# Matching a greasy, charged surface: mutants of a three-helix minibinder

The target is a DUF1652 domain-containing protein from Pseudomonadaceae. Its binding site poses a mixed problem: nonpolar and aromatic residues (Tyr16, Phe61, Leu82, Ala83, Pro85, Phe89) lie among charged ones (Arg65, Glu68, Asp80). A binder must cover the first group without leaving the second unanswered. The 65-residue minibinder here does most of this work with its second helix. All structures and all changes in binding below, up, down or flat, are calculated, not measured.

Target: MKSLRLPEAFNAIRAYFSPLHFYAAMDSPSTITVTIRDEAGVSCTLDGIPCATSLSHAELFQLIRTVEVHLEAANPGLMDQLARPRMQFDGKKLS

Starting binder: SPLLIAFLRFIISMARRGASARTVRRYYREYKAMKVLAGPPSPEEEAEMEALEEELEALIEELEQ

In silico complex, binder last:
């Protein structure tokens, strides 16, 4: 039984979404607000994402999937950047 | 951890067998999250992981072209 406290979980999620910027904070005892932002400042904020204050590894990856689903629905363009080779906002790789 | 190394090899195998760049990148993001959770590797594991990571990143760059 391995439990992750939120700072540990958020570090893993931050690595998952890199190089996009990941920010999260509790917005209720059982939900978080998540913001995903690219280098150009284009961002998407997702409210009310279910999240306990302690997570198993399975719960962590489920949380990641939930964030991805909501991001795809709310801002497919940011999701596309995550899926594309290298950051298009890297300046040198705009084509 | 031997599981992380096995996962990297799995991802490299998929890339070499023609998986899309999108799929390979998604698994690589999962690997990065798992790596954070695993904590610091032994020196031998670190060296092998770095070599495999370099190999995979080169394959991804080729798939993107």

Each mutant is built on the current lead, which at first is the starting binder.

## Arg25Trp/Arg26Met/Ala33Leu

Q: Does the Arg25Trp/Arg26Met/Ala33Leu mutant, with all three changes in helix 2, enhance binding of the binder to the target?

A: No, it is predicted to reduce binding, by a large margin, and the lead stays. In the lead, binder Arg25 lies against target Arg84, Arg26 sits near like-charged Arg65, and small Ala33 packs on Ala12 and Phe61. The mutant has no reliably placed interface, so its new contacts cannot be read. Leu33 may be too bulky for Ala33's place, but the three changes are not separated.

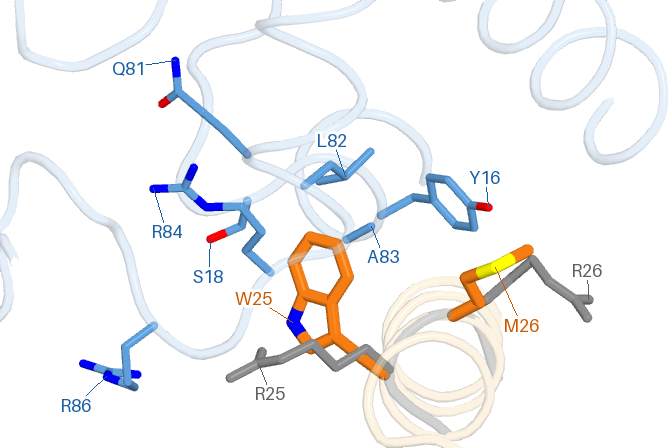
Arg25Trp and Arg26Met laid onto the earlier design's pose, near target Tyr16, Leu82, Ala83 and Arg84, with old side chains gray, new ones orange and target residues blue. In every panel, a dashed line is a polar contact in that particular model; the description keeps to bonds found in a majority of the models.

## Glu30Lys/Ala33Arg/Glu64Gln

Q: True or false: compared with the current lead, Glu30Lys/Ala33Arg (helix 2) with Glu64Gln (helix 3) changes binding to the target very little.

A: False; binding is predicted to deteriorate greatly, and the lead stays. Binder Glu30 packs on target Tyr16 and pairs with Arg65, Ala33 packs on Ala12 and Phe61, and Glu64 touches Pro85. The mutant's pose is too uncertain to show what replaces these. A likely contributor is charge: Lys30 would bring a positive group towards positive Arg65.

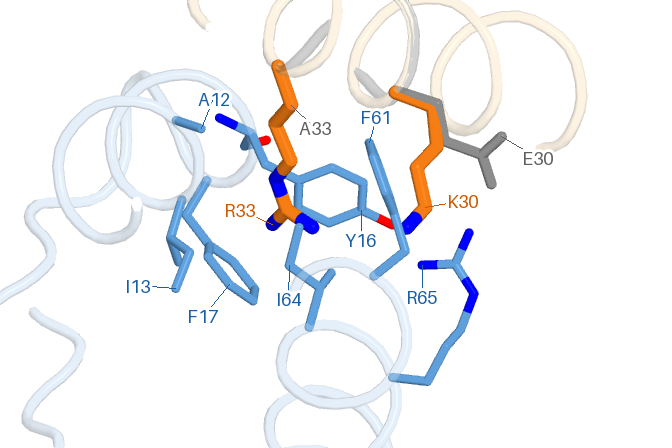
Ala33Arg and Glu30Lys laid onto the earlier design's pose, near target Ala12, Tyr16, Phe61 and Arg65.

## Ala19Tyr/Glu30Leu

Q: Following Ala19Tyr (in a loop) and Glu30Leu (in helix 2), how does the binder compare with the current lead in its binding to the target?

A: It is predicted to bind better, and both changes carry forward. Residue 19 has no steady target contact before or after. Leu30 gives up the salt bridge with target Arg65 but packs on both Tyr16 and Phe61, a sensible match of nonpolar with aromatic. Nearby, binder Arg26 gains a hydrogen bond to Tyr16 and a salt bridge with Glu68, while contact with Phe61 passes from Ala33 to Leu37.

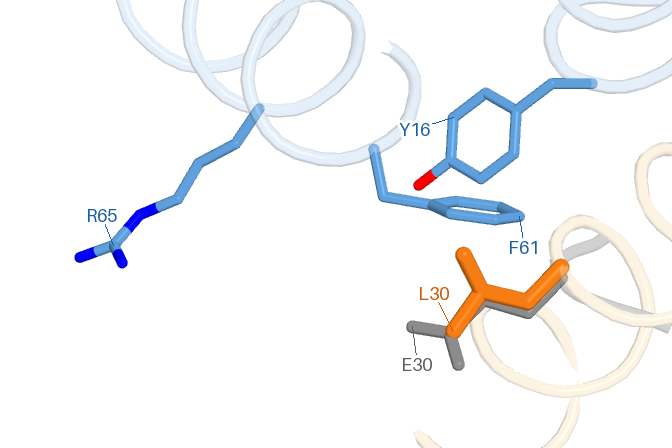
Glu30Leu beside target Tyr16, Phe61 and Arg65.

## Tyr31Trp/Met34Glu/Leu37Ile

Q: Hypothetically, would Tyr31Trp/Met34Glu/Leu37Ile, all in helix 2, make this binder worse at binding the target or better?

A: Better, by prediction, and the mutant becomes the lead. Residue 31 makes no steady contact either way. Met34 packs only on target Phe61; Glu34 keeps that contact and adds packing and a hydrogen bond to His57, so a polar partner for His57 plausibly helps. Ile37 keeps Leu4, Ala12, Leu60 and Phe61 but drops His57, and Ala33 regains Phe61. The separate shares are unknown.

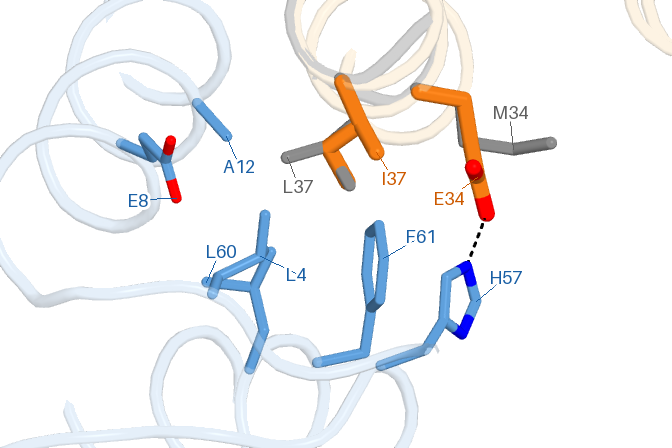
Leu37Ile and Met34Glu among target Leu4, Ala12, His57, Leu60 and Phe61.

## Glu45Gln/Met49Ile/Glu54Ala

Q: Explain whether the Glu45Gln/Met49Ile/Glu54Ala mutant, changed only in helix 3, gains or loses affinity for the target compared with the current lead.

A: Neither; predicted affinity is about the same, and the lead is kept unchanged. None of the three residues steadily touches the target before or after, which fits the flat result.

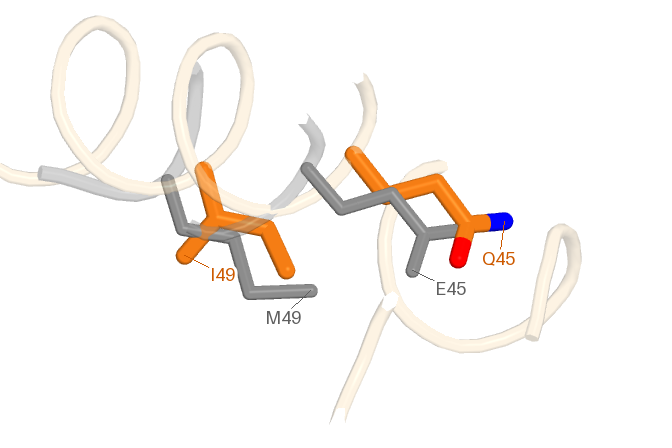
Glu45Gln and Met49Ile, with no target residue close enough to be drawn.

## Arg29Asn/Glu34Ser/Val36Leu

Q: Consider Arg29Asn/Glu34Ser/Val36Leu in helix 2. Does it raise, lower, or preserve binding to the target?

A: It is predicted to lower it greatly, and the lead stays. Binder Arg29 packs on target Tyr16 and Leu82, pairs with Glu68 and hydrogen-bonds to the backbone of Leu82. Glu34 holds His57 and Phe61; Val36 packs on Asn11 and Ala12. The mutant's own contacts cannot be trusted, but uncharged Asn29 cannot form a salt bridge with Glu68, a probable part of the loss.

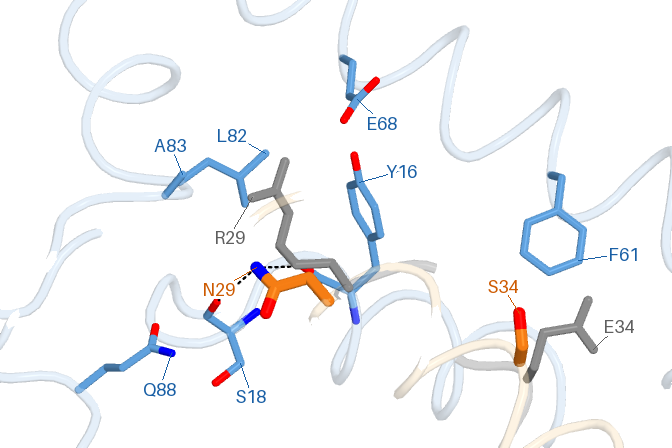
Arg29Asn and Glu34Ser near target Tyr16, Phe61, Glu68, Leu82 and Gln88.

## Arg26Gly/Arg29Trp

Q: Does the Arg26Gly/Arg29Trp mutant, changed twice in helix 2, enhance binding of the binder to the target?

A: No, it is predicted to reduce binding greatly, and it is set aside. In the lead, both arginines pair with target Glu68; Arg26 also hydrogen-bonds to Tyr16, and Arg29 to the backbone of Leu82. No dependable pose shows what Gly26 and Trp29 do instead. Since neither carries a charge, Glu68 probably loses both its partners.

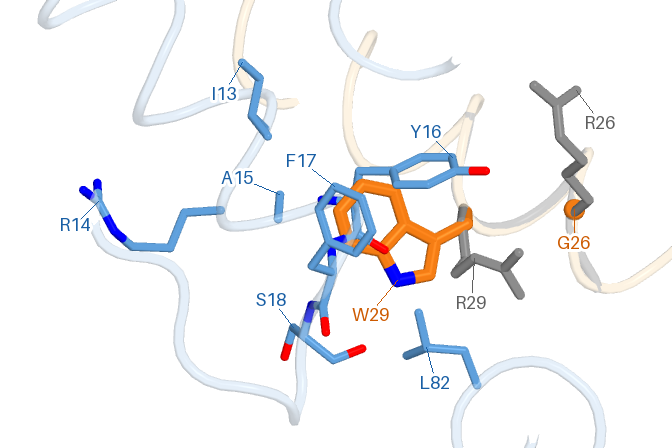
Arg29Trp and Arg26Gly laid onto the earlier design's pose, near target Ala15, Tyr16, Ser18 and Leu82.

## Arg26Tyr/Lys32Asp

Q: True or false: compared with the current lead, Arg26Tyr/Lys32Asp in helix 2 changes binding to the target very little.

A: False; binding is predicted to deteriorate greatly, and the lead stands. Here Arg29 is untouched, but Arg26 loses the charge that pairs with target Glu68. Lys32 has only a marginal contact with Ala15, and Asp32 reverses its charge. The new interface is not resolved with confidence, so the loss cannot be divided between the two changes.

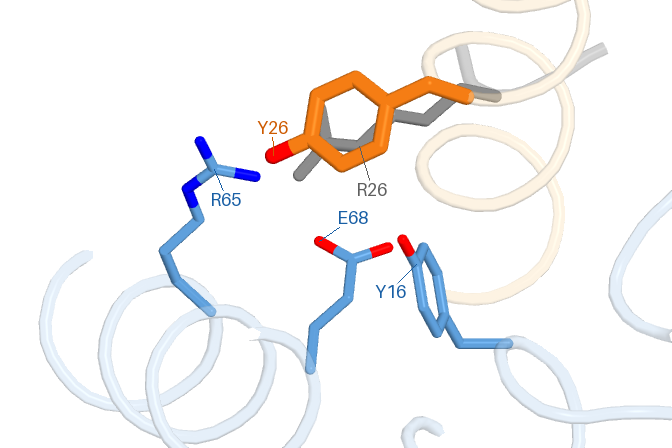
Arg26Tyr near target Tyr16, Arg65 and Glu68.

## Arg25Tyr/Arg26Trp/Arg29Met/Leu30Val

Q: Following Arg25Tyr/Arg26Trp/Arg29Met/Leu30Val in helix 2, how does the binder compare with the current lead in its binding to the target?

A: It is predicted to bind far worse, and none of the changes is kept. Arg25 packs on target Ala83 and Pro85, Arg26 and Arg29 serve Glu68, and Leu30 covers Tyr16 and Phe61. The mutant's placement is unreliable. Removing three positive charges, two of them paired with Glu68, is a reasonable suspect.

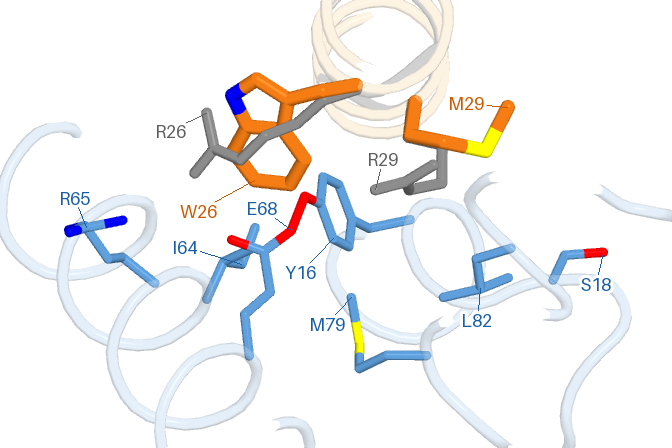
Arg29Met and Arg26Trp laid onto the earlier design's pose, near target Tyr16, Arg65, Glu68 and Leu82.

## Phe7Ala/Phe10Arg/Arg25Leu/Val36Ala

Q: Hypothetically, would Phe7Ala/Phe10Arg (helix 1) with Arg25Leu/Val36Ala (helix 2) make this binder worse at binding the target or better?

A: Better, by prediction, and all four changes join the lead. Residues 7 and 10 have no steady target contact in either version. Leu25 keeps Ala83 and Pro85 and adds Gln88 and Phe89, a mostly nonpolar patch that should suit it. Ala36 keeps Ala12 but leaves Asn11. Binder Tyr28 now reaches Phe89, Arg29 reaches Gln88, and Lys32 hydrogen-bonds to the backbone of Ala15. Against this, Arg26 loses its hydrogen bond to Tyr16, and Ile37 loses Ala12 and Phe61.

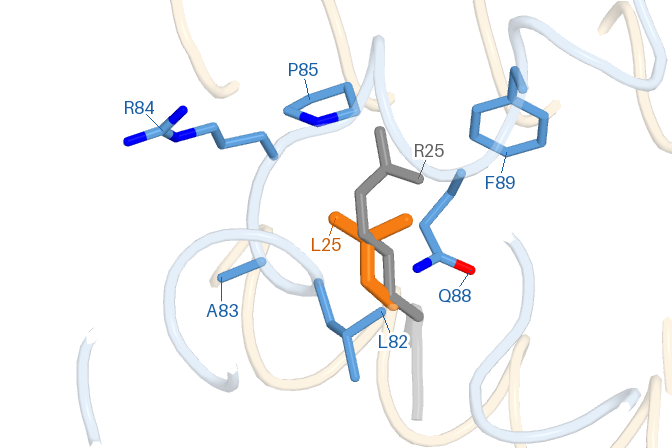
Arg25Leu near target Ala83, Pro85, Gln88 and Phe89.

## Arg22Tyr/Ile60Pro/Glu64Val

Q: Explain whether the Arg22Tyr (helix 2)/Ile60Pro/Glu64Val (helix 3) mutant gains or loses affinity for the target compared with the current lead.

A: It is predicted to lose affinity, plainly though not drastically, and the lead stays. Arg22 pairs with target Asp80 and packs on Ala83; Tyr22 only grazes Ala83. Ile60's packing on Pro85 and Phe89 and Glu64's on Pro85 both vanish, as does the hydrogen bond between Lys32 and Gln88. Proline tends to disturb a helix, which may add to the loss.

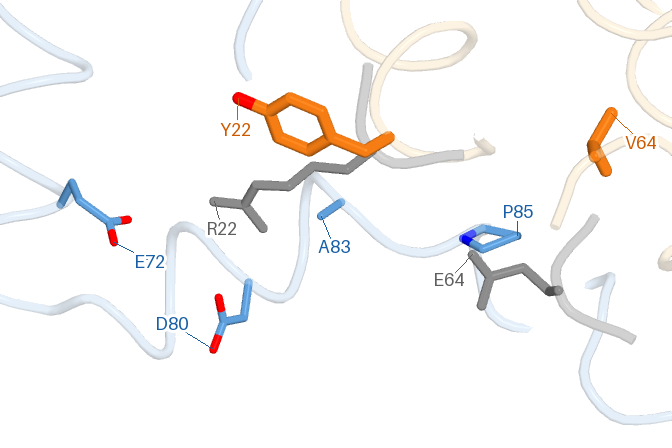
Arg22Tyr and Glu64Val near target Glu72, Asp80, Ala83 and Pro85.

## Arg22Phe/Lys32Ile/Glu50Ile/Glu64Leu

Q: Consider Arg22Phe/Lys32Ile (helix 2) with Glu50Ile/Glu64Leu (helix 3). Does it raise, lower, or preserve binding to the target?

A: It is predicted to lower it greatly, so the lead holds. Phe22 keeps target Ala83 but loses Asp80. Ile32 still packs on Ala15 but loses the hydrogen bonds to Gln88 and to the backbones of Ala15 and Ser18. Ile50 loses Leu94, while Leu64 keeps Pro85. The binder also shifts, and Leu25 and Tyr28 leave Phe89. Nonpolar side chains cannot replace the polar contacts of Arg22 and Lys32, a plausible cause.

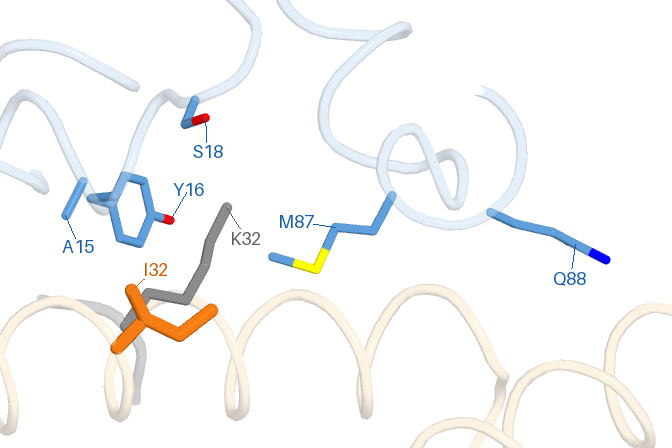
Lys32Ile near target Ala15, Tyr16, Ser18 and Gln88.

## Arg26Asn/Ala36Leu/Glu50Asn

Q: Does the Arg26Asn/Ala36Leu (helix 2)/Glu50Asn (helix 3) mutant enhance binding of the binder to the target?

A: No, it is predicted to reduce binding greatly, and the lead remains. Arg26 pairs with target Glu68, Ala36 packs on Ala12, and Glu50 lies against Leu94. What follows the changes is not confidently modelled. Asn26 is polar but uncharged, so losing the Glu68 pairing may matter.

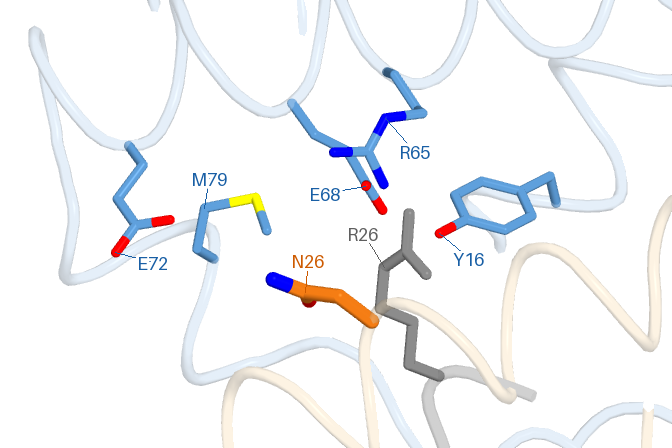
Arg26Asn near target Tyr16, Arg65, Glu68 and Glu72.

## Arg26Glu/Arg29Ala/Lys32His/Glu50Met

Q: True or false: compared with the current lead, Arg26Glu/Arg29Ala/Lys32His (helix 2) with Glu50Met (helix 3) changes binding to the target very little.

A: False; binding is predicted to deteriorate greatly, and the changes are dropped. The lead's Arg26 and Arg29 both pair with target Glu68, and Lys32 hydrogen-bonds around Ala15, Ser18 and Gln88. The mutant yields no trustworthy contacts. Glu26 would probably repel Glu68, with Ala29 unable to compensate.

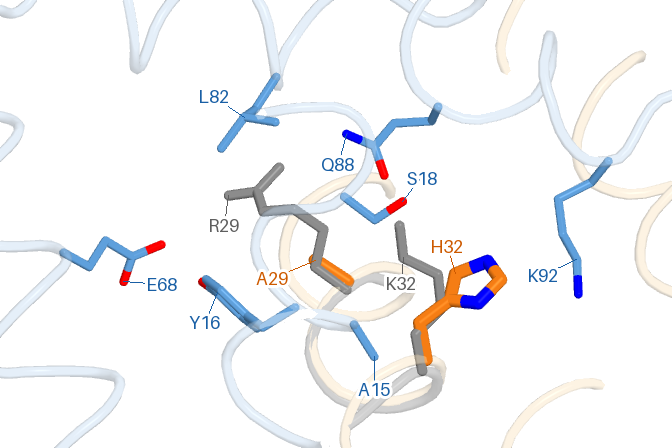
Arg29Ala and Lys32His laid onto the earlier design's pose, near target Ala15, Ser18, Glu68, Leu82 and Gln88.

## Leu25Ile/Ala36Leu/Glu54Asp/Glu61Val

Q: Following Leu25Ile/Ala36Leu (helix 2) and Glu54Asp/Glu61Val (helix 3), how does the binder compare with the current lead in its binding to the target?

A: It is predicted to bind far worse, and the lead is unchanged. Ile25 keeps target Ala83 and Pro85 but loses Gln88 and Phe89. Leu36 swaps Ala12 for Asn11, and Lys32 loses its contacts with Ala15 and Ser18. Ile37 gains His57; Asp54 comes only marginally near Lys92 and Lys93, and Val61 loses a faint touch on Pro85. The larger Leu36 may disturb its surroundings, though Ile25 is equally open to blame.

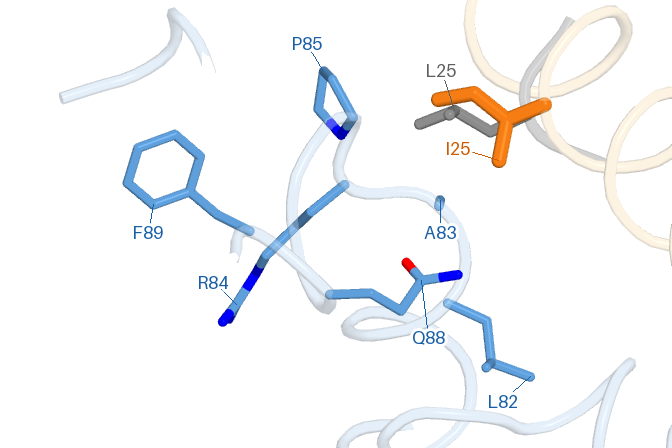
Leu25Ile near target Ala83, Pro85, Gln88 and Phe89.

## Arg29Met/Ala33Val/Glu61Tyr

Q: Hypothetically, would Arg29Met/Ala33Val (helix 2) with Glu61Tyr (helix 3) make this binder worse at binding the target or better?

A: Worse, by a large predicted margin, and the lead stays. Met29 still packs on target Tyr16 and Leu82 but loses Glu68, Gln88 and the hydrogen bond to Leu82's backbone. Val33 gains Tyr16 and Ile64 yet loses Ala12; Tyr61 merely grazes Gln88. The binder shifts, Arg22 loses Asp80, and Leu25 loses Pro85 and Gln88. Met29's missing charge is a likely factor, since its nonpolar contacts survive.

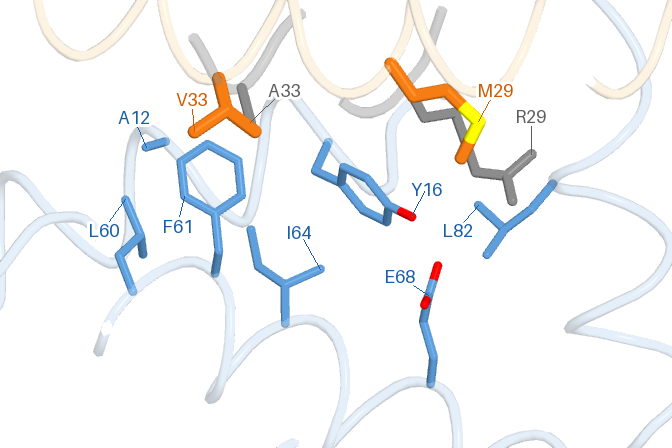
Ala33Val and Arg29Met near target Ala12, Tyr16, Phe61, Ile64, Glu68 and Leu82.

## The final binder

The best design overall is the lead set by Phe7Ala/Phe10Arg/Arg25Leu/Val36Ala, which also carries Ala19Tyr/Glu30Leu and Tyr31Trp/Met34Glu/Leu37Ile. It is predicted to bind far better than the starting binder.

Final binder: SPLLIAALRRIISMARRGYSARTVLRYYRLWKAEKAIAGPPSPEEEAEMEALEEELEALIEELEQ

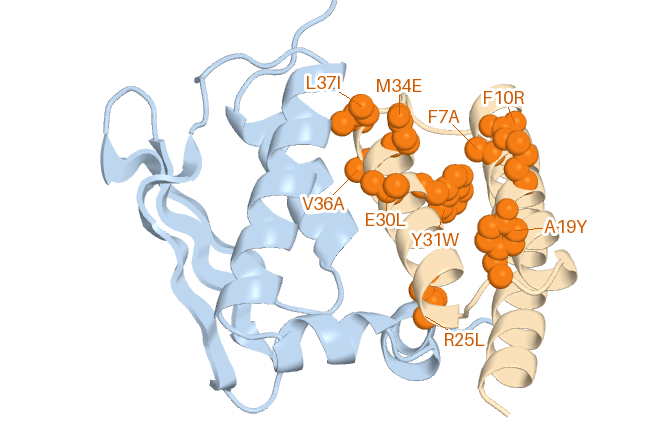
The whole final complex, with the target pale blue, the binder pale orange and the side chains that differ from the start as orange spheres.

## What this target wants from a binder

The predictions favor a second helix that alternates charge with modest nonpolar side chains. Arg26 and Arg29 answer target Glu68; every replacement tried at either position falls in a losing mutant, though never alone. Arg22, facing Asp80, and Lys32, beside Ala15, Ser18 and Gln88, also look worth keeping positive.

Leucine is favored at 30, against Tyr16 and Phe61, and at 25, against Ala83, Pro85 and Phe89; Trp, Tyr and Ile at 25 all appear in losing mutants. Glu34 suits His57. Ala33 and Ala36 sit by Ala12, where small seems best: larger residues at 33, and Leu at 36, occur only in losing mutants. In helix 3, Ile60 covers Pro85 and Phe89, and proline there is best avoided.

Avoid, above all, trading the arginines for nonpolar bulk or placing a positive charge at 30, near Arg65. Because changes came in groups, these remain leanings, not proofs.